# Minibinder variants against a GxxExxY protein

The target was a GxxExxY protein from Alphaproteobacteria.

Target sequence: MDQQTIENTMLAAIATLQQEEATILQFDVGERTICACLAAILKRTFDHHAVHVEYNRHGIYPKEIELPDGAGELTEKRIFPDIIVHKPGHDDANLLVVEVKKTTNPVDDDLDIAKLQQIKQQIGYDFAVFLRLPTGPHPDPAGLRIVWV

Starting binder: QIYEFTLKGADDPDRAAKYLIGLIDYNPGGIKNKFIRKLFEILAKKAKDSPLKDKVEEVLKKFKKAQ

Computed backbone of the complex, before any changes:
């Protein structure tokens, strides 16, 4: 799968989420629920893969990556990516990792994007994307942010 | 390399056109939804200088007729 195809697939999944799950997005439900709904939509496209939420395995071991702490020193951190598209127990089939924030969440993107770069490099995903998804009573597509790392 | 898509910033017209054409292929009933209609309008505006602009207009006409 090439970059243009995965980008189009993700944008289509986001549009489908806004169409099919408009009520939960308008209610600004927690990111965990939004991720579950988005993962179900992604499963329709990636029907030969598993699509999991908060999955903590790399092969048969817990996922751990090295991240800088507040002083810039690298420490191993156990991670739970929001959504992954993979084949469980196969290191050579890690297709996609997704991190999600709502537009109503005030937390900055930069640390999540840096973390996602490390997840992609150290675990070995083919594609990695950060999503800032519009939510609230009047979700605005101008607030949509999609960052491929 | 980091690739970013935002609807606030300048984007490549060819990428915007490809996104819009691909989005219509995956979501043919979506223009009734206010979010999706606004997304289509923004992408169509960004795509106006693309060599694919005639294809974009063709697909948008079909989509509006399906409402």
């Amino acid at each position: 799968m090439d970059q243009q195809t995965i980008e189009n697939t993700m944008l289509a999944a986001i549009a489908t989420l806004q169409q099919e799950e408009a009520t939960i997005l308008q209610f600004d439900v927690g990111e965990r629920t939004i991720c579950a709904c988005l993962a179900a939509i992604l499963k329709r496209t990636f029907d030969h893969h598993a699509v999991h939420v908060e999955y903590n395995r790399h092969g048969i071991y817990p996922k751990e990556i090295e991240l800088p702490d507040g002083a810039g020193e690298l420490t191993e951190k156990r991670i739970f990516p929001d959504i992954i598209v993979h084949k469980p127990g196969h290191d050579d089939a890690n297709l996609l990792v997704v991190e999600v924030k709502k537009t109503t969440n005030p937390v900055d993107d930069d640390l999540d994007i840096a973390k996602l770069q490390q997840i992609k490099q150290q675990i070995g995903y083919d594609f990695a994307v950060f999503l800032r998804l519009p939510t609230g009573p009047h979700p605005d597509p101008a607030g949509l942010r999609i960052v491929w790392v | 390399q980091i690739y970013e898509f935002t609807l606030k910033g300048a984007d490549d017209p060819d990428r915007a056109a490809k996104y819009l054409i691909g989005l219509i292929d995956y979501n043919p009933g979506g223009i009734k939804n206010k979010f999706i209609r606004k997304l289509f309008e923004i992408l169509a505006k960004k795509a106006k200088d693309s060599p694919l602009k005639d294809k974009v207009e063709e697909v948008l006409k079909k989509f509006k007729k399906a409402q």

All structures and binding outcomes here were predicted from modelled interfaces, and none was measured.

## Mutant 1

The starting binder, as the first template (the best design so far), received Leu23Ile, Ile36Arg and Ile42Phe. Leu23 had rested on the target's Leu11 and Ala12, and Ile36 on Ala15, while Ile42 grazed Pro141. The mutant was predicted to bind far more weakly and could not be placed reliably. Burying a charge at position 36 may have contributed.

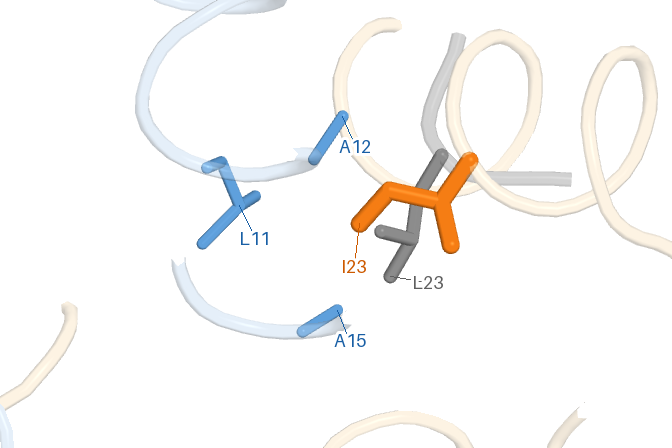
Leu23Ile overlaid on the earlier pose near target Leu11, Ala12 and Ala15, with the old side chain gray, the new one orange and target residues blue. Only one of the repeated predictions is pictured each time, with dashes for its possible hydrogen bonds; a bond that most other predictions lack is treated as absent in the text.

## Mutant 2

Leu7Phe, Tyr19Phe and Gly29Leu came next. Leu7 had contacted target Pro141 and Ala142, Tyr19 had met Leu11 and hydrogen-bonded to Glu7, and Gly29 had brushed Gln19. The modelled interaction became much weaker. With no dependable pose, the cause remained unclear.

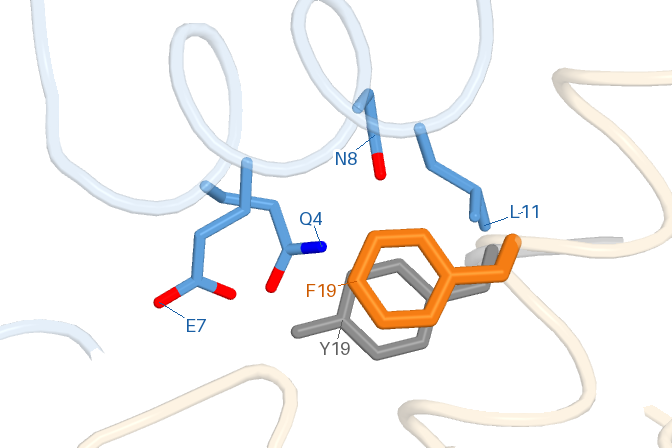
Tyr19Phe near target Gln4, Glu7, Asn8 and Leu11.

## Mutant 3

Thr6Tyr replaced a residue touching target Arg145, and Phe35Tyr one nestled among Gln18, Pro134, Pro139, Asp140 and Pro141. The pair underperformed badly in silico, and the binding mode was uncertain. An added hydroxyl may have suited that proline-rich pocket poorly.

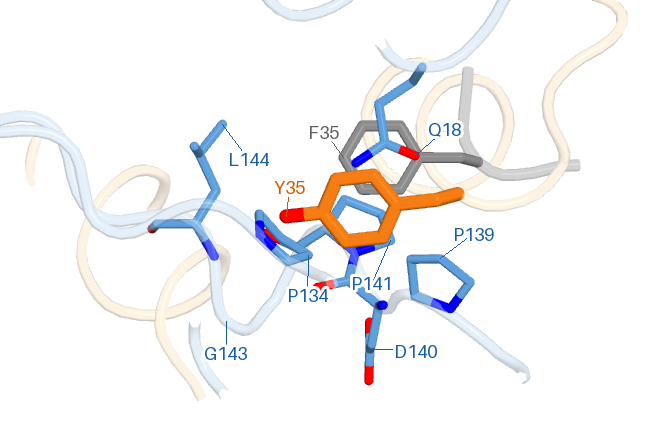
Phe35Tyr overlaid on the earlier pose near target Gln18, Pro134 and Pro141.

## Mutant 4

This mutant combined Phe5Gln, Asn27Ile and Ile36Phe. Phe5 had packed against target Ile146 and paired with its backbone, Asn27 had hydrogen-bonded to Gln19, and Ile36 had covered Ala15. Predicted binding was far worse, and no credible complex emerged. Losing hydrophobic surface at position 5 was one possible cause.

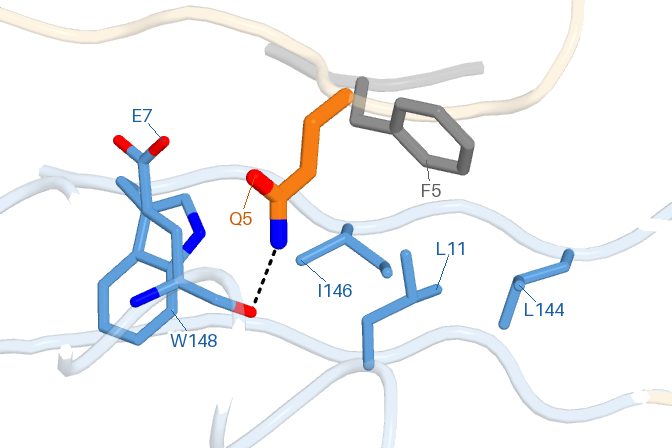
Phe5Gln near target Leu11, Leu144 and Ile146.

## Mutant 5

Tyr3Phe and Phe5Tyr altered the binder's first strand, and Gly29Pro a residue skimming target Gln19. Tyr3 had touched target Gln3 and Trp148, and Phe5 had touched Ile146. The modelled interaction was essentially unchanged, so the template stayed. Phe3 lost its packing, but both strand positions kept their backbone hydrogen bonds, which perhaps mattered more.

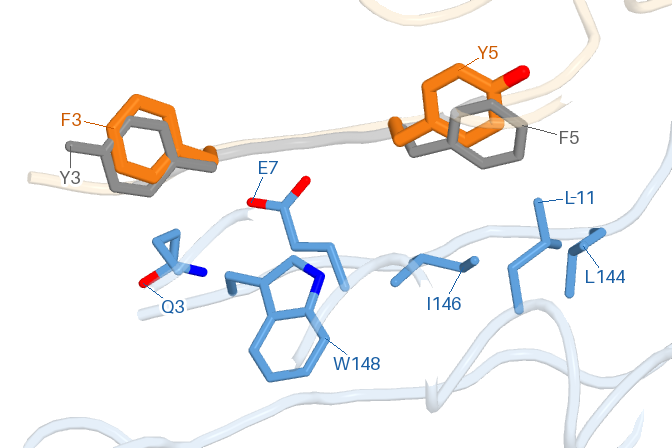
Tyr3Phe and Phe5Tyr near target Gln3, Ile146 and Trp148.

## Mutant 6

Glu4Gly removed a side chain that formed a salt bridge with target Arg145 and lay against Val147, while Leu7Phe enlarged one beside Pro141 and Ala142. The mutant performed comparably in silico and was not adopted. Phe7 kept both contacts. The salt bridge was either dispensable or offset by new hydrogen bonds from binder Tyr3 to target Gln3 and Glu7.

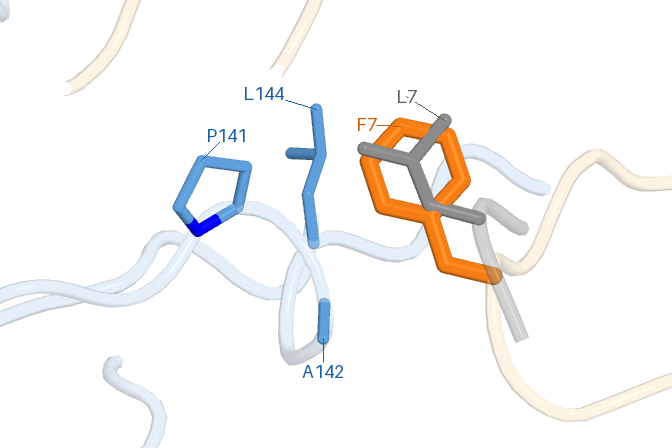
Leu7Phe near target Pro141, Ala142 and Leu144.

## Mutant 7

Tyr3Phe and Phe5Leu changed the residues facing target Gln3, Trp148 and Ile146, and Gly30Lys one just reaching Gln19. Predicted binding held level, leaving the template in place. Phe3 still met Trp148 and Leu5 still met Ile146, while Lys30 found no lasting partner. Position 5 apparently did not require an aromatic ring.

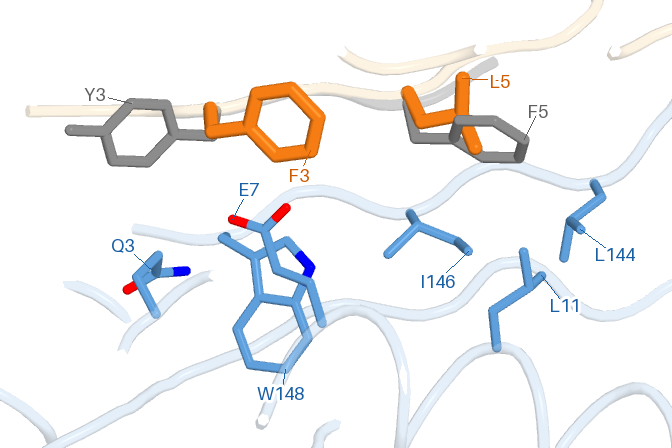
Tyr3Phe and Phe5Leu near target Gln3, Ile146 and Trp148.

## Mutant 8

Tyr3Arg replaced the ring against target Gln3 and Trp148, and Ile21Leu a residue with no persistent target contact. The mutant was predicted to bind more tightly and became the template. Arg3 kept the Gln3 contact and the backbone bond to Trp148, and added a salt bridge to target Glu7. Leu21 stayed off the interface, making charge pairing the likelier explanation, although neither edit was tested alone.

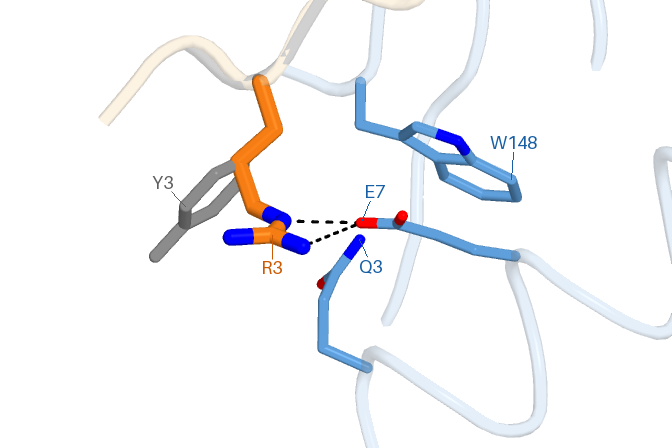
Tyr3Arg near target Gln3, Glu7 and Trp148.

## Mutant 9

Phe5Ile and Leu23Met changed residues lying on target Ile146 and on Leu11 and Ala12, respectively. The modelled interaction weakened sharply. Ile5 retained its contacts, whereas Met23 reached only Leu11, and binder Pro28 lost touch with target Ala15. A poorer fit along the target helix was plausible, though these small shifts hardly explained so large a drop.

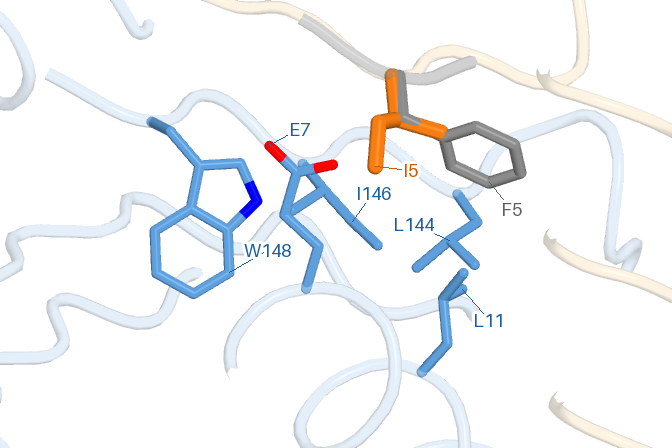
Phe5Ile near target Leu11, Leu144 and Ile146.

## Mutant 10

Lys8Asn, Tyr26Phe and Gly30Leu were introduced together. Lys8 had touched target Ala142, Tyr26 had sat on Ala12, and Gly30 had grazed Gln19. This mutant outperformed the template in silico and replaced it. The pose shifted: binder Asn8 hydrogen-bonded to the backbone of target Ala142, Phe26 moved onto target Thr5 and Asn8, and Leu30 covered Ala12. Broader packing along the target helix probably helped, despite the loss of binder Arg15's salt bridge to Glu7.

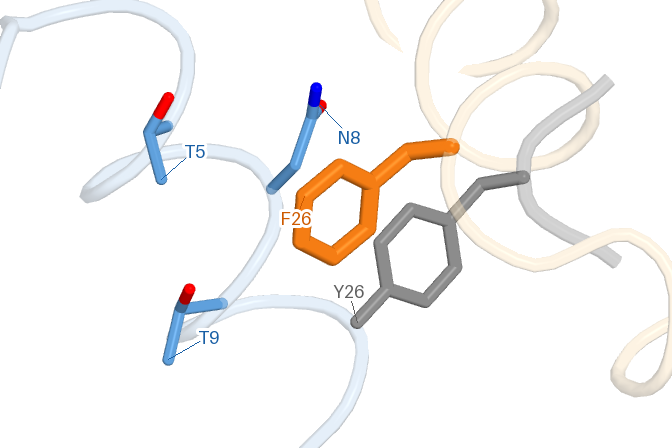
Tyr26Phe near target Thr5, Asn8 and Thr9, with the old binder overlaid on the new pose.

## Mutant 11

The edits were Gln1Leu, Phe5Trp and Tyr19Asn. Gln1 had skimmed target Trp148, and Phe5 had lain on Leu144 and Ile146. Tyr19 had contacted Glu7 and Leu11 and hydrogen-bonded to Trp148. The mutant was predicted to bind much worse. Leu1 remained peripheral and Trp5 kept the same partners, but Asn19 disengaged. That uncompensated loss or tryptophan's bulk may have been responsible.

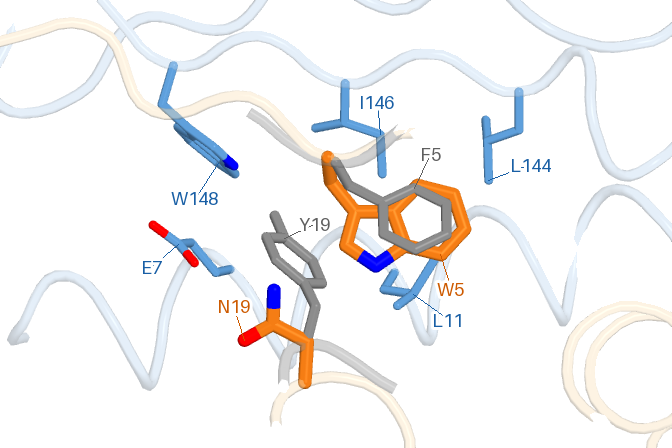
Phe5Trp and Tyr19Asn near target Glu7, Leu11, Ile146 and Trp148.

## Mutant 12

Tyr19Arg and Phe26Asn removed two rings, the first beside target Glu7, Leu11 and Trp148, the second on Thr5 and Asn8. Predicted binding scarcely moved, and the template was retained. Arg19 still reached Leu11 and formed a salt bridge with Glu7, possibly balancing the packing that the smaller Asn26 gave up.

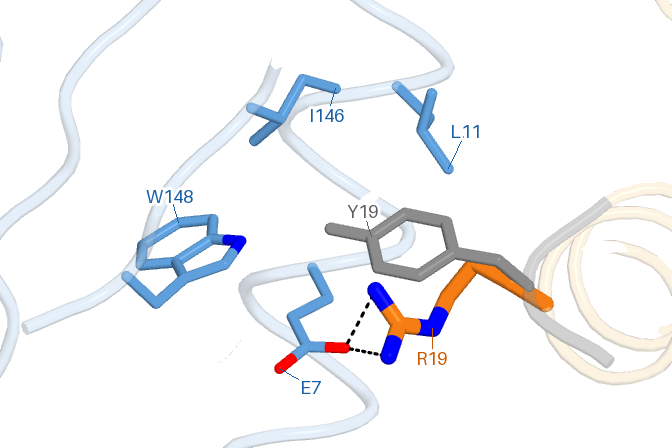
Tyr19Arg near target Glu7, Leu11 and Trp148.

## Mutant 13

Phe35Tyr was paired with Ile36Phe. Phe35 had been surrounded by target Gln18, Pro134, Pro141 and Leu144, and Ile36 had rested on Ala15. In silico, the mutant underperformed by a wide margin. Tyr35 lost Pro134, while Phe36 additionally reached Leu11. Binder Leu30 left target Ala12, and binder Asn33 lost its hydrogen bond to target Gln19, suggesting that the larger side chains unseated their neighbours.

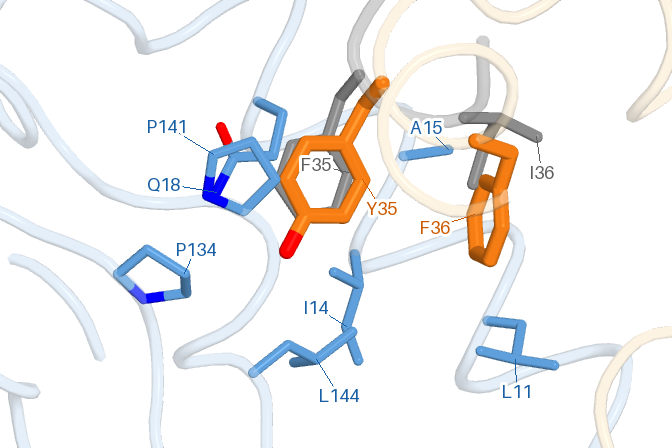
Phe35Tyr and Ile36Phe near target Leu11, Ala15, Gln18 and Pro134.

## Mutant 14

Tyr19Gln replaced the ring contacting target Glu7, Leu11 and Trp148, and Gly22Ser added a side chain where glycine had brushed target Asn8. The modelled interaction grew stronger, and both edits passed into the template. Binder Gln19 made only glancing contacts, but Ser22 hydrogen-bonded to target Gln4 and Asn8. A small hydroxyl group plausibly suited these amides, although its effect was not isolated.

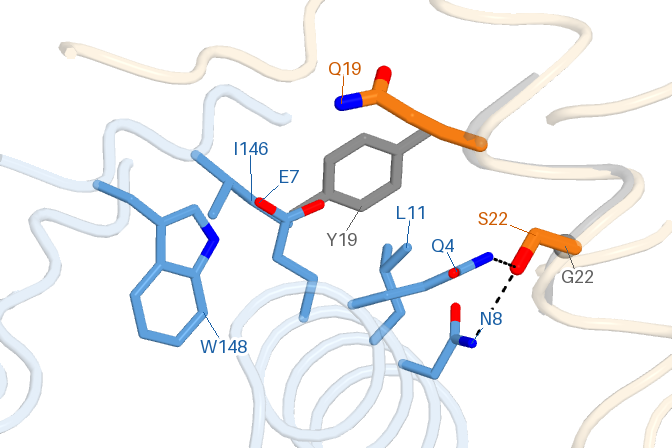
Tyr19Gln and Gly22Ser near target Gln4, Glu7 and Asn8.

## Mutant 15

Arg3Gln, Phe5Arg and Leu30Phe followed. Arg3 had formed a salt bridge with target Glu7, Phe5 had covered Leu144 and Ile146, and Leu30 had covered Ala12. The mutant was predicted to bind far more weakly. Arg5 took over the salt bridge but gave up the hydrophobic packing, probably a poor exchange. Phe30 extended to target Ala15, and Ser22 lost its bond to target Gln4.

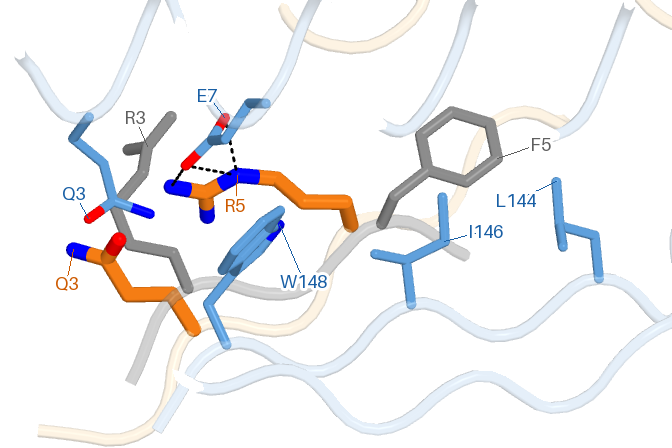
Arg3Gln and Phe5Arg near target Glu7, Leu144 and Ile146.

## Mutant 16

Glu4Lys reversed the charge paired with target Arg145, and Phe35His changed the ring among Gln18, Pro134, Pro141 and Leu144. The modelled interaction became far weaker. Lys4 made little contact, and His35 kept only Gln18. Charge repulsion and lost hydrophobic packing could both have contributed.

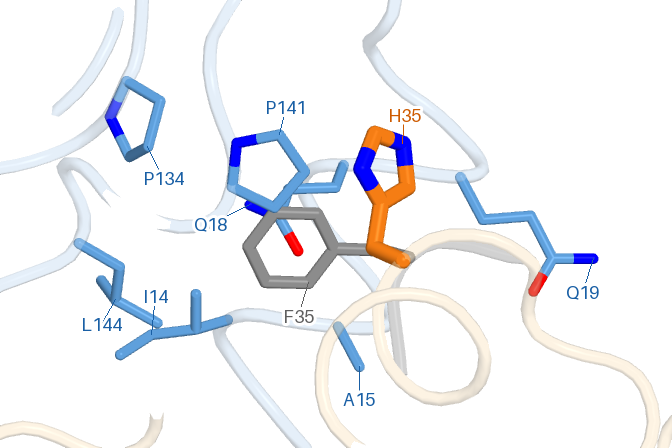
Phe35His near target Gln18, Pro134, Pro141 and Leu144.

## Mutant 17

Glu4Ala shortened the residue contacting target Arg145 and Val147, and Phe5Tyr added a hydroxyl to the ring on Leu144 and Ile146. The mutant was predicted to bind worse. Ala4 kept only Val147, while Tyr5 left Leu144 and hydrogen-bonded to target Glu7 and Trp148. Both positions had accepted changes earlier, so the cost perhaps arose from the combination or the shifted pose.

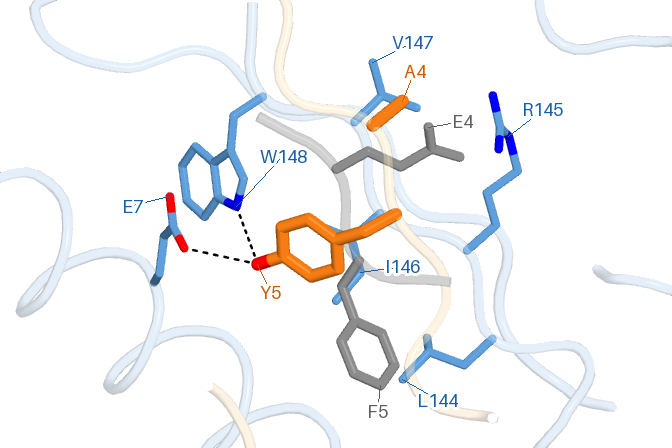
Phe5Tyr and Glu4Ala near target Glu7, Leu144, Arg145 and Trp148.

## Final design

Mutant 14 was the best overall and was predicted to bind far better than the starting binder, with a confidently modelled interface. It carried Tyr3Arg, Lys8Asn, Tyr19Gln, Ile21Leu, Gly22Ser, Tyr26Phe and Gly30Leu.

Final sequence: QIREFTLNGADDPDRAAKQLLSLIDFNPGLIKNKFIRKLFEILAKKAKDSPLKDKVEEVLKKFKKAQ

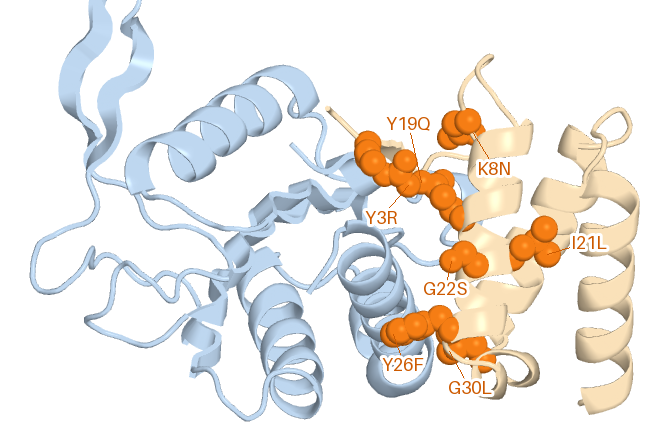
The final complex, with the target pale blue, the binder pale orange and side chains differing from the start as orange spheres.

## What the predictions favored

The predictions favored a binder strand paired with target Ile146 and Trp148, with Arg3 facing target Glu7, Glu4 facing Arg145, and hydrophobic Phe5 on Leu144 and Ile146. Along the target helix, they favored small, polar Ser22 beside Gln4 and Asn8, with nonpolar Leu23, Phe26, Leu30 and Ile36 covering the surface from Thr5 to Ala15. Binder Phe35 filled the pocket by target Pro134 and Pro141, while binder Asn8 and Asn33 hydrogen-bonded to the target backbone at Ala142 and Ala15.

Changes to avoid, each seen only in mutants with much weaker predicted binding, included Tyr or His at binder position 35, Arg or Phe at 36, Ile or Met at 23, Lys at 4, and Gln, Arg, Ile or Trp at 5. Every mutant carried several edits, so these preferences remained inferences.